Biochemist: The target is a lysozyme inhibitor LprI-like N-terminal domain-containing protein from Paracoccaceae.

Target sequence: MTVDLRLLGMAFAGVLSLSGWVSAGFAQQLDCSNPVAQVEMTGCASLDYDKADAALNAVWKQAMAKAQEMDKSIGAGDVPAATILRDAQRAWIPYRDKACEAESLKARGGTLQQQLFYECLTRMTGIRTDDLASFATEY

Starting minibinder: QPPMSPEQMAQLEEIMEQLAVIMARMRRRAAQRAADDDDDDDDDDDIGAGSPARADAWQLRNLLENLPNLLQQ

Modelled complex:
């Protein structure tokens, strides 16, 4: 089941024509205290995920600094803590993404699915941030 | 080729609004990456830097996959 390339081209052209107005107004006028339209609720969920991702990246730098400090005292045959931590994060990212794709199936076929995907990403990213903060703080 | 129902037209408009938002996010991220002057690819401090871009790409793909279902009703 493939999307018709002519329909895809028309949808793409229509989106480009509207995106100049919607994107500028939407980005500056989005009020997440009481979103009512689905596009607003999805937009707010995406901003929540942007914040959760930024928080994860900040904690990741702290956790990596901790791992690199541990590595100052390892033997030549030891696997570095930094390597182990990177490998864990590289495995976790695709797991989170796929788990959240599956979670969003609750609203499959509608635009609510996009909101649920971002909300799941935010939740799982927050849990990982807490785990990495625990790693970074000792013990 | 029946004309679209009012319900189908409303769903198409919602999908088009979501597409516009997602593509604006993707353009903004692409511009931010092009402005960055960090070419140290072995520095893993930014291991998750591509996560929002991949989420946006999934959103775009998923929205486009809904179009054929809408247009075949």
């Amino acid at each position: 089941m493939t999307v018709d390339l002519r329909l895809l081209g028309m949808a793409f052209a229509g989106v480009l024509s509207l995106s100049g107005w919607v994107s500028a107004g939407f980005a500056q006028q989005l009020d997440c205290s009481n979103p009512v339209a689905q596009v607003e609720m999805t937009g707010c969920a995406s901003l929540d995920y942007d914040k959760a991702d930024a928080a994860l990246n900040a904690v990741w730098k702290q956790a990596m600094a901790k791992a690199q400090e541990m590595d100052k005292s390892i033997g030549a045959g030891d696997v570095p803590a930094a390597t182990i931590l990177r490998d864990a994060q590289r495995a976790w990212i695709p797991y989170r993404d796929k788990a959240c794709e599956a979670e969003s199936l609750k609203a499959r076929g509608g635009t609510l699915q996009q909101q649920l995907f971002y909300e799941c990403l935010t939740r799982m990213t927050g849990i990982r941030t807490d785990d990495l903060a625990s790693f970074a703080t000792e013990y | 080729q029946p004309p679209m129902s009012p319900e189908q037209m409303a769903q198409l408009e919602e999908i088009m609004e979501q597409l516009a938002v997602i593509m604006a996010r993707m353009r903004r991220r692409a511009a931010q990456r092009a402005a960055d002057d960090d070419d140290d690819d072995d520095d893993d401090d930014d291991i998750g830097a591509g996560s929002p871009a991949r989420a946006d790409a999934w959103q775009l793909r998923n929205l486009l996959e809904n179009l054929p279902n809408l247009l075949q009703q």

Structural biologist: Every structure and outcome here is a computed prediction, untested by experiment.

Biochemist: The first trial is I47L, in the binder's loop, where Ile47 rests against target Trp60, Arg86, Gln89 and Arg90. Does it reduce affinity?

Structural biologist: Yes, predicted affinity falls. Leucine loses the Arg86 contact and the binder shifts. Both residues are hydrophobic, so isoleucine's shape probably suits this patch better.

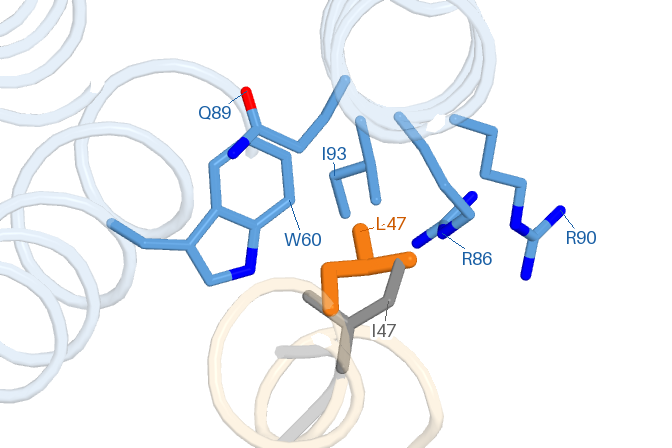
I47L beside target Trp60, Arg86, Gln89 and Arg90, with the old side chain gray, the new one orange and target residues blue. The close-ups each come from a single predicted structure, whose polar contacts are dashed; a bond that most other predictions lack is treated as absent in the text.

Biochemist: In the binder's first helix, Ala24 lies against target Ser23. Would you keep A24S or drop it?

Structural biologist: Drop it; predicted binding suffers. No reliable pose emerges to explain why, though serine's weaker preference for helices could contribute.

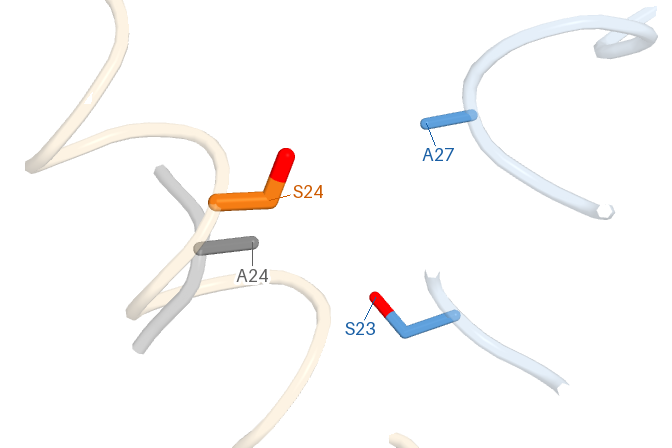
A24S near target Ser23 and Ala27.

Biochemist: Glu14, on the same helix, meets target Gln38 and Thr111. Does E14Q compromise recognition?

Structural biologist: Yes, in the prediction, and the binder's placement becomes uncertain. Glutamine is similar in size, so the negative charge may matter.

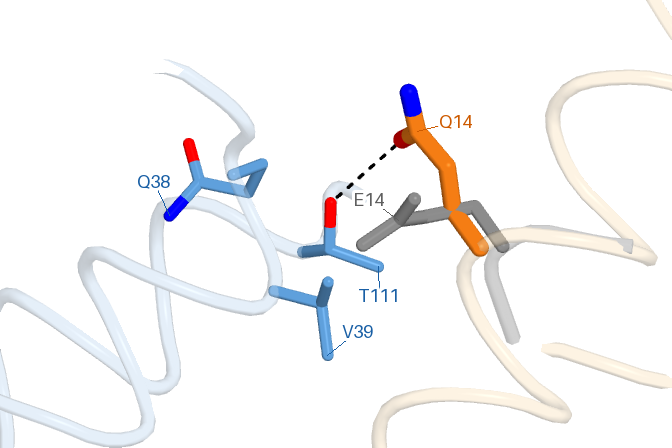
E14Q with target Gln38, Val39 and Thr111.

Biochemist: This trial combines M23N, D44Q and W58H. Binder Met23 grazes target Val15 and Leu16. Loop residue Asp44 forms salt bridges with target Arg86 and Arg90 and a backbone hydrogen bond to Trp60. Trp58, in the second helix, hydrogen-bonds to target Glu101 and contacts Gln113 and Phe117. Is the variant worth synthesizing for tighter binding?

Structural biologist: No, it is predicted to bind far worse, with no dependable pose. Losing the charge or the large aromatic surface could be costly, but no single swap can be blamed.

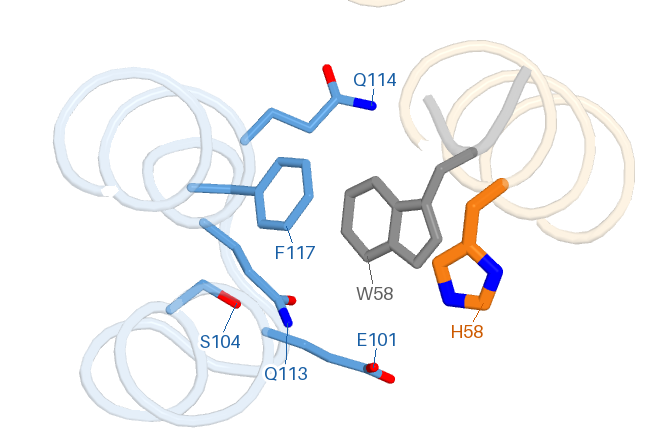
W58H with target Glu101, Gln113 and Phe117.

Biochemist: Gln59, in the binder's second helix, hydrogen-bonds to target Gln114 and leans on Tyr118. Is Q59E likely to strengthen binding?

Structural biologist: Yes, binding is predicted to improve, and this becomes the current lead. Glutamate still touches both residues, but its hydrogen bond goes to Tyr118, whose hydroxyl is probably a good donor for a carboxylate. Binder Arg25 also bonds to that tyrosine, giving up its salt bridge with target Asp50, so the gain may reflect wider adjustments.

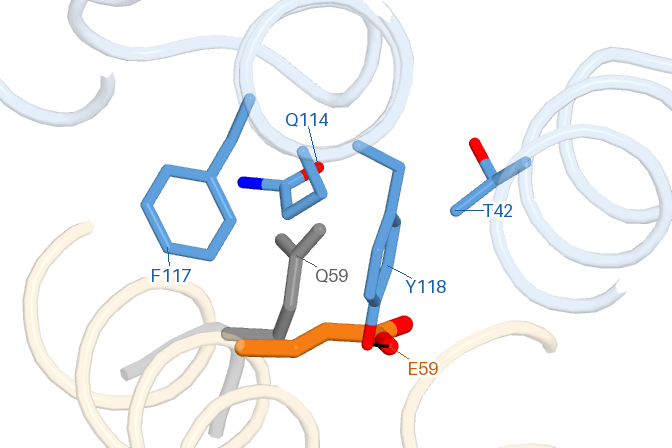
Q59E with target Gln114 and Tyr118.

Biochemist: Glu13, in the binder's first helix, has no lasting target contact. Does E13D reduce the current lead's affinity?

Structural biologist: Yes, computed affinity decreases. Aspartate makes no steady contact either, while binder Met16 loses touch with target Val15. The effect may be indirect, since aspartate supports helices less well.

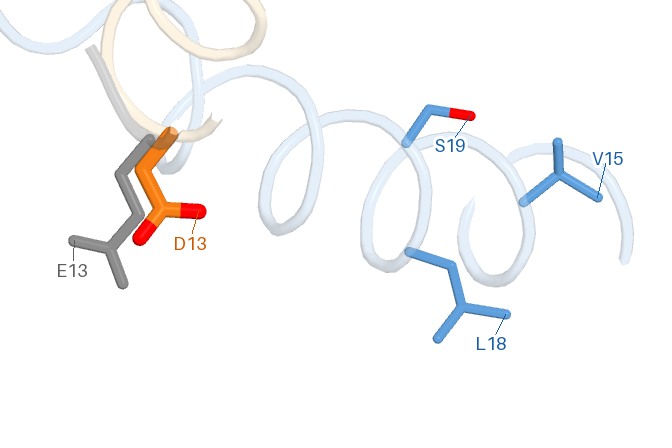
E13D with target Val15, Leu18 and Ser19.

Biochemist: In the current lead, binder Glu14 hydrogen-bonds to target Thr111. Keep E14D or drop it?

Structural biologist: Either way; predicted binding hardly shifts, so the current lead stands. Aspartate keeps that bond, although binder Gln18 loses its own to Thr111. Alongside E14Q, this suggests charge matters more than length here.

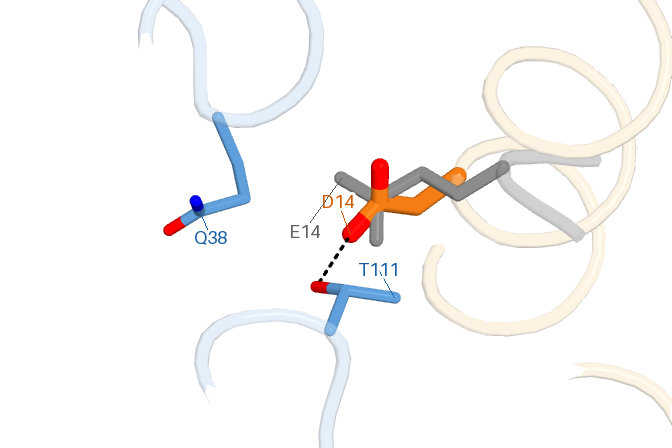
E14D with target Gln38 and Thr111.

Biochemist: Now I15Y, E17F and Q18Y together, in the binder's first helix. Ile15 brushes target Thr111, Glu17 brushes Val39, and Gln18 sits against both, bonding to Thr111's backbone. Is recognition compromised?

Structural biologist: Yes, severely in the prediction, with no trustworthy placement. The aromatic rings may crowd this face, but their effects can't be separated.

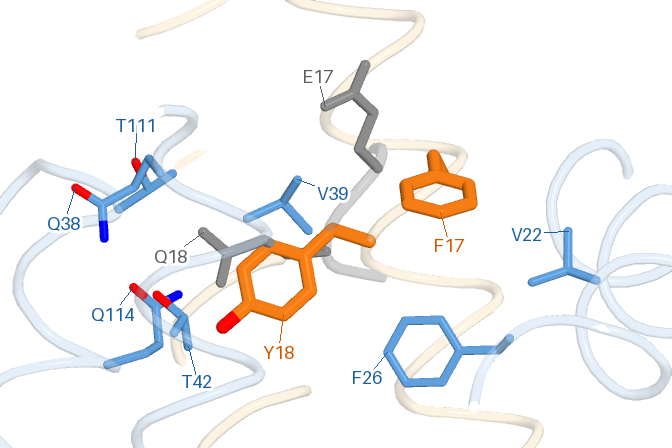
Q18Y and E17F near target Gln38, Val39 and Thr111.

Biochemist: Earlier in that helix, Gln11 hydrogen-bonds to the backbone of target Gly109. Is Q11W worth making for tighter binding?

Structural biologist: Probably not; predicted binding looks unchanged. Tryptophan loses the bond and only skims target Gly110, suggesting a peripheral position where bulk adds little.

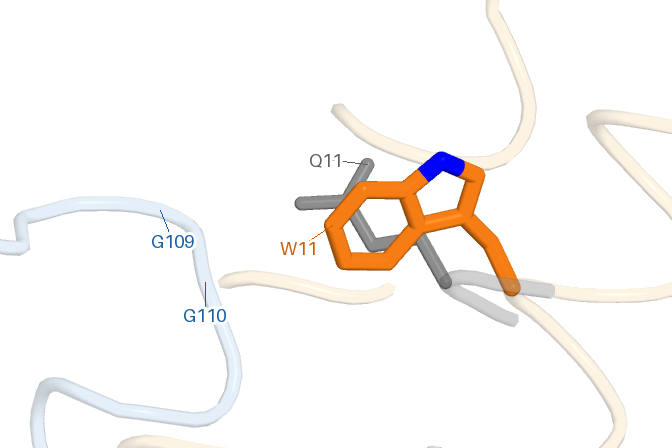
Q11W beside target Gly109 and Gly110.

Biochemist: Leu63, in the binder's second helix, rests on target Gln114. Is L63Y likely to strengthen binding?

Structural biologist: No, it is predicted to be neutral and isn't carried forward. Tyrosine lightly touches target Thr111 and Gln114, and the pose moves. Binder Glu14 and Gln18 lose their bonds to Thr111 while Ser51 gains one to target Arg96, so the changes may cancel.

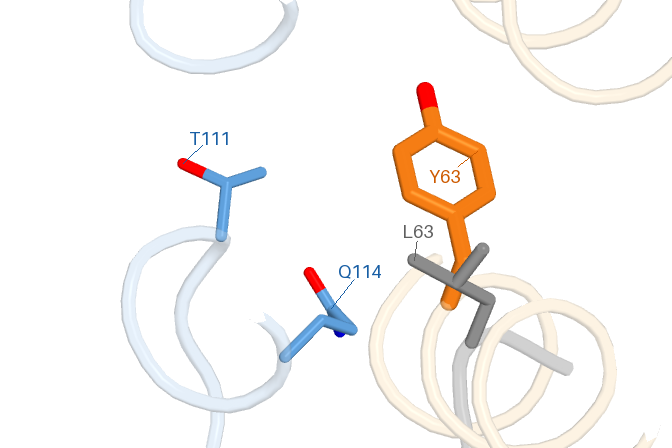
L63Y with target Thr111 and Gln114.

Biochemist: In the current lead, Ser51 of the second helix only grazes target Tyr49, Asp53 and Arg96. Does S51I reduce affinity?

Structural biologist: Yes, predicted affinity drops sharply, and no clear pose remains. A branched hydrophobic side chain may fit poorly beside those charged residues.

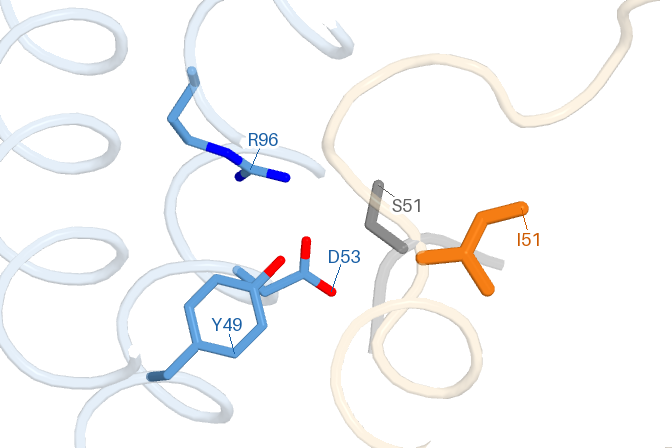
S51I near target Tyr49, Asp53 and Arg96.

Biochemist: Next come R28Q, S51Q and N66Q together. Arg28, in the first helix, has no steady partner, and Ser51 has those light contacts. Asn66, in the second helix, touches target Gly109 and bonds to Gly110's backbone. Keep or drop?

Structural biologist: Keep it; predicted binding improves, making this the current lead. Binder Gln51 reaches target Ile93 and hydrogen-bonds to Arg96, Gln66 retains the Gly110 bond, and Gln28 finds no steady partner. Gln51's longer polar reach is a plausible explanation, but no swap is tested alone.

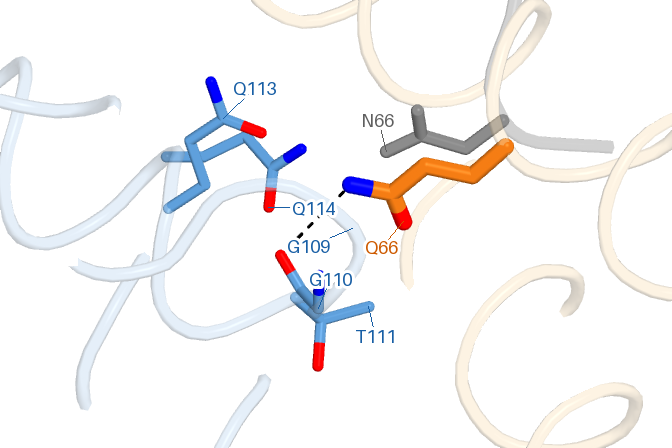
N66Q near target Gly109 and Gly110.

Biochemist: Binder Gln18 now lies against target Val39 and Thr111. Does Q18N compromise recognition?

Structural biologist: No, predicted recognition is unaffected, and the current lead stays. Asparagine keeps both contacts, and binder Glu14 picks up a hydrogen bond to Thr111. A shorter amide apparently suffices.

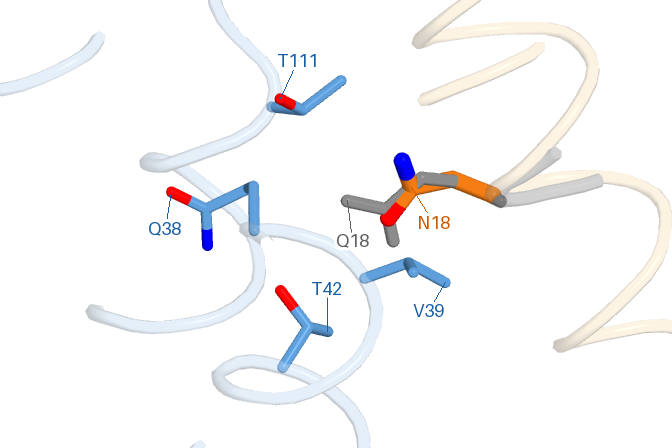
Q18N with target Val39 and Thr111.

Biochemist: Arg54, in the binder's second helix, forms a salt bridge with target Asp97. Is R54H worth synthesizing for tighter binding?

Structural biologist: No, it is expected to bind much worse. Histidine touches Asp97 without the salt bridge, and binder Gln51 loses its bond to target Arg96. New loop contacts don't compensate. A short, mostly neutral ring probably can't replace arginine's reach and charge.

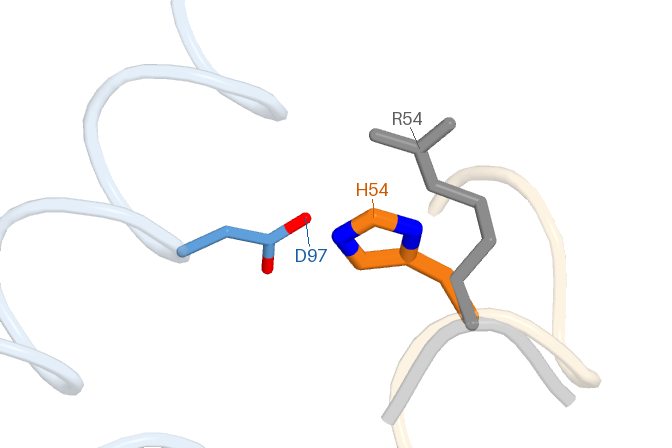
R54H beside target Asp97.

Biochemist: Binder Gln51 touches target Ile93 and bonds to Arg96. Is Q51H likely to strengthen binding?

Structural biologist: No, it is predicted to weaken it. Histidine holds no steady contact, and binder Pro52 and Ala55 lose target Asp53 and Tyr49, respectively. The ring seems unable to reproduce the flexible amide's geometry.

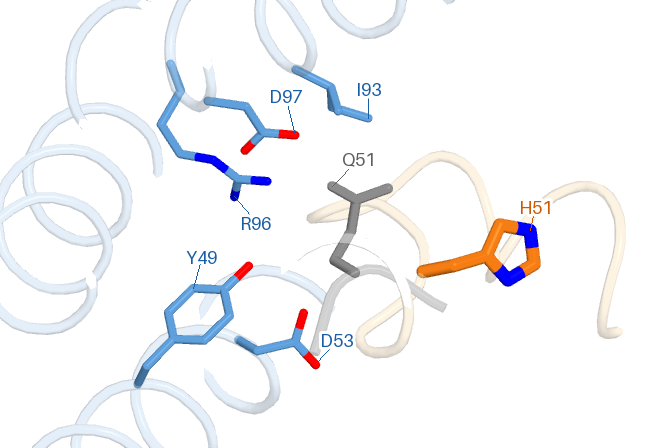
Q51H with target Tyr49, Asp53, Ile93 and Arg96.

Biochemist: Ala55, in that same helix, sits against target Tyr49. Does A55V reduce affinity?

Structural biologist: Yes, modelled affinity falls steeply. Valine adds contacts with target Tyr118 and Leu121, but binder Gln51 loses its bond to target Arg96 and Pro52 its contact with Asp53. The added bulk probably keeps the helix from seating properly.

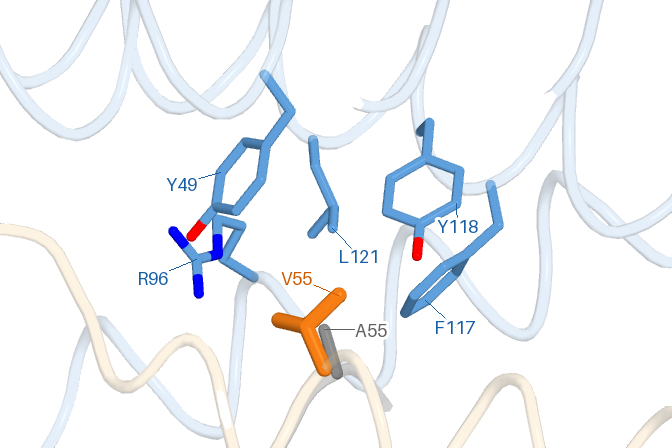
A55V with target Tyr49, Tyr118 and Leu121.

Biochemist: In the binder's loop, Gly48 just brushes target Asp53 and Asn57. Would you keep G48M or drop it?

Structural biologist: Keep it; predicted binding improves, and it becomes the current lead. Methionine nestles against target Leu56, Asn57, Trp60 and Gln89. Its flexible, nonpolar side chain probably fills a partly hydrophobic space that glycine leaves empty.

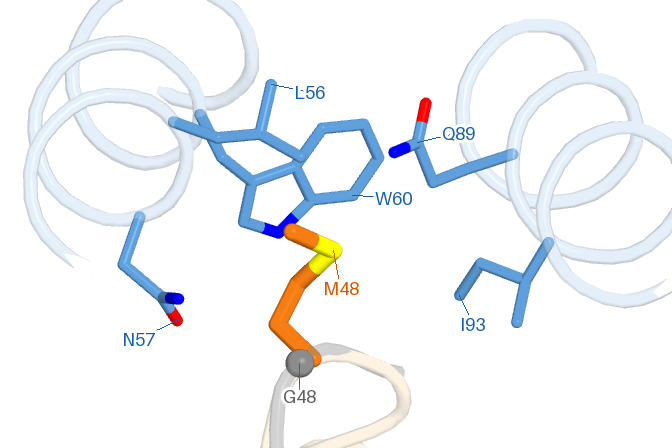
G48M with target Leu56, Asn57, Trp60 and Gln89.

Biochemist: Binder Ala24 now makes only glancing contact with target Ser23. Does A24E compromise recognition?

Structural biologist: No, predicted recognition is about the same, so the current lead stands. Glutamate has no steady partner, and binder Trp58 loses contact with target Gln113. Glutamate suits helices better than serine, which may explain why it is tolerated.

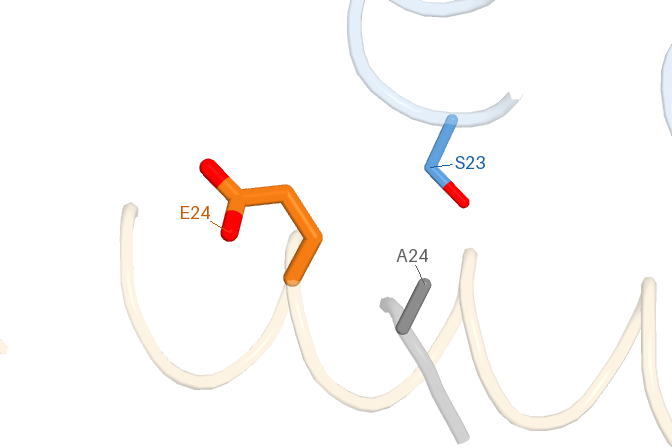
A24E beside target Ser23.

Biochemist: Which design is best overall?

Structural biologist: The one carrying R28Q, G48M, S51Q, Q59E and N66Q. It is predicted to bind far better than the start, with a confidently modelled interface.

Final sequence: QPPMSPEQMAQLEEIMEQLAVIMARMRQRAAQRAADDDDDDDDDDDIMAGQPARADAWELRNLLEQLPNLLQQ

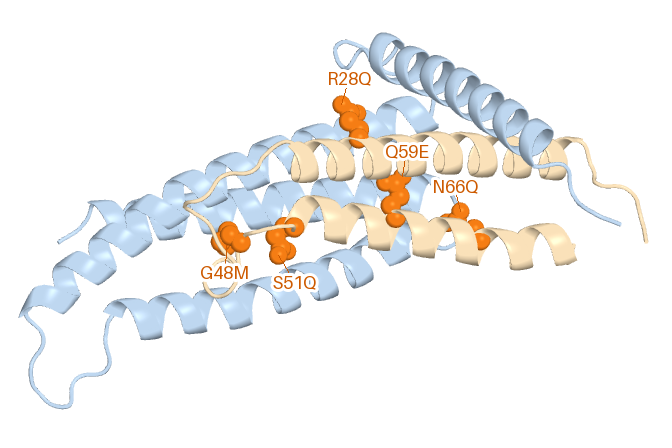
The final complex, with the target pale blue, the binder pale orange and side chains that differ from the start as orange spheres.

Biochemist: What does this target want from a binder?

Structural biologist: In the binder's loop, the predictions favor hydrophobic side chains: Ile47 against target Gln89 and Arg90, and Met48 against Leu56 and Trp60.

In the second helix, they favor a flexible amide at 51 for target Arg96, a small alanine at 55 against Tyr49, and glutamate at 59 for Tyr118. Arginine is preferred to histidine at 54, though its salt bridge isn't evident in the final model. Binder Trp58 covers target Glu101 and Phe117, Asn62 and Leu63 meet Gln114, and Gln66 bonds to Gly110, but their individual importance is less certain.

In the first helix, they favor an acid at 14 and accept either amide at 18, both near target Thr111. Binder Val21 rests on target Phe26 and Val39, and Arg29 pairs with Asp50.

The predictions argue against leucine at binder position 47, isoleucine or histidine at 51, valine at 55, and aromatics introduced together at 15, 17 and 18. They also disfavor aspartate at 13 and serine at 24, possibly because these weaken the helix.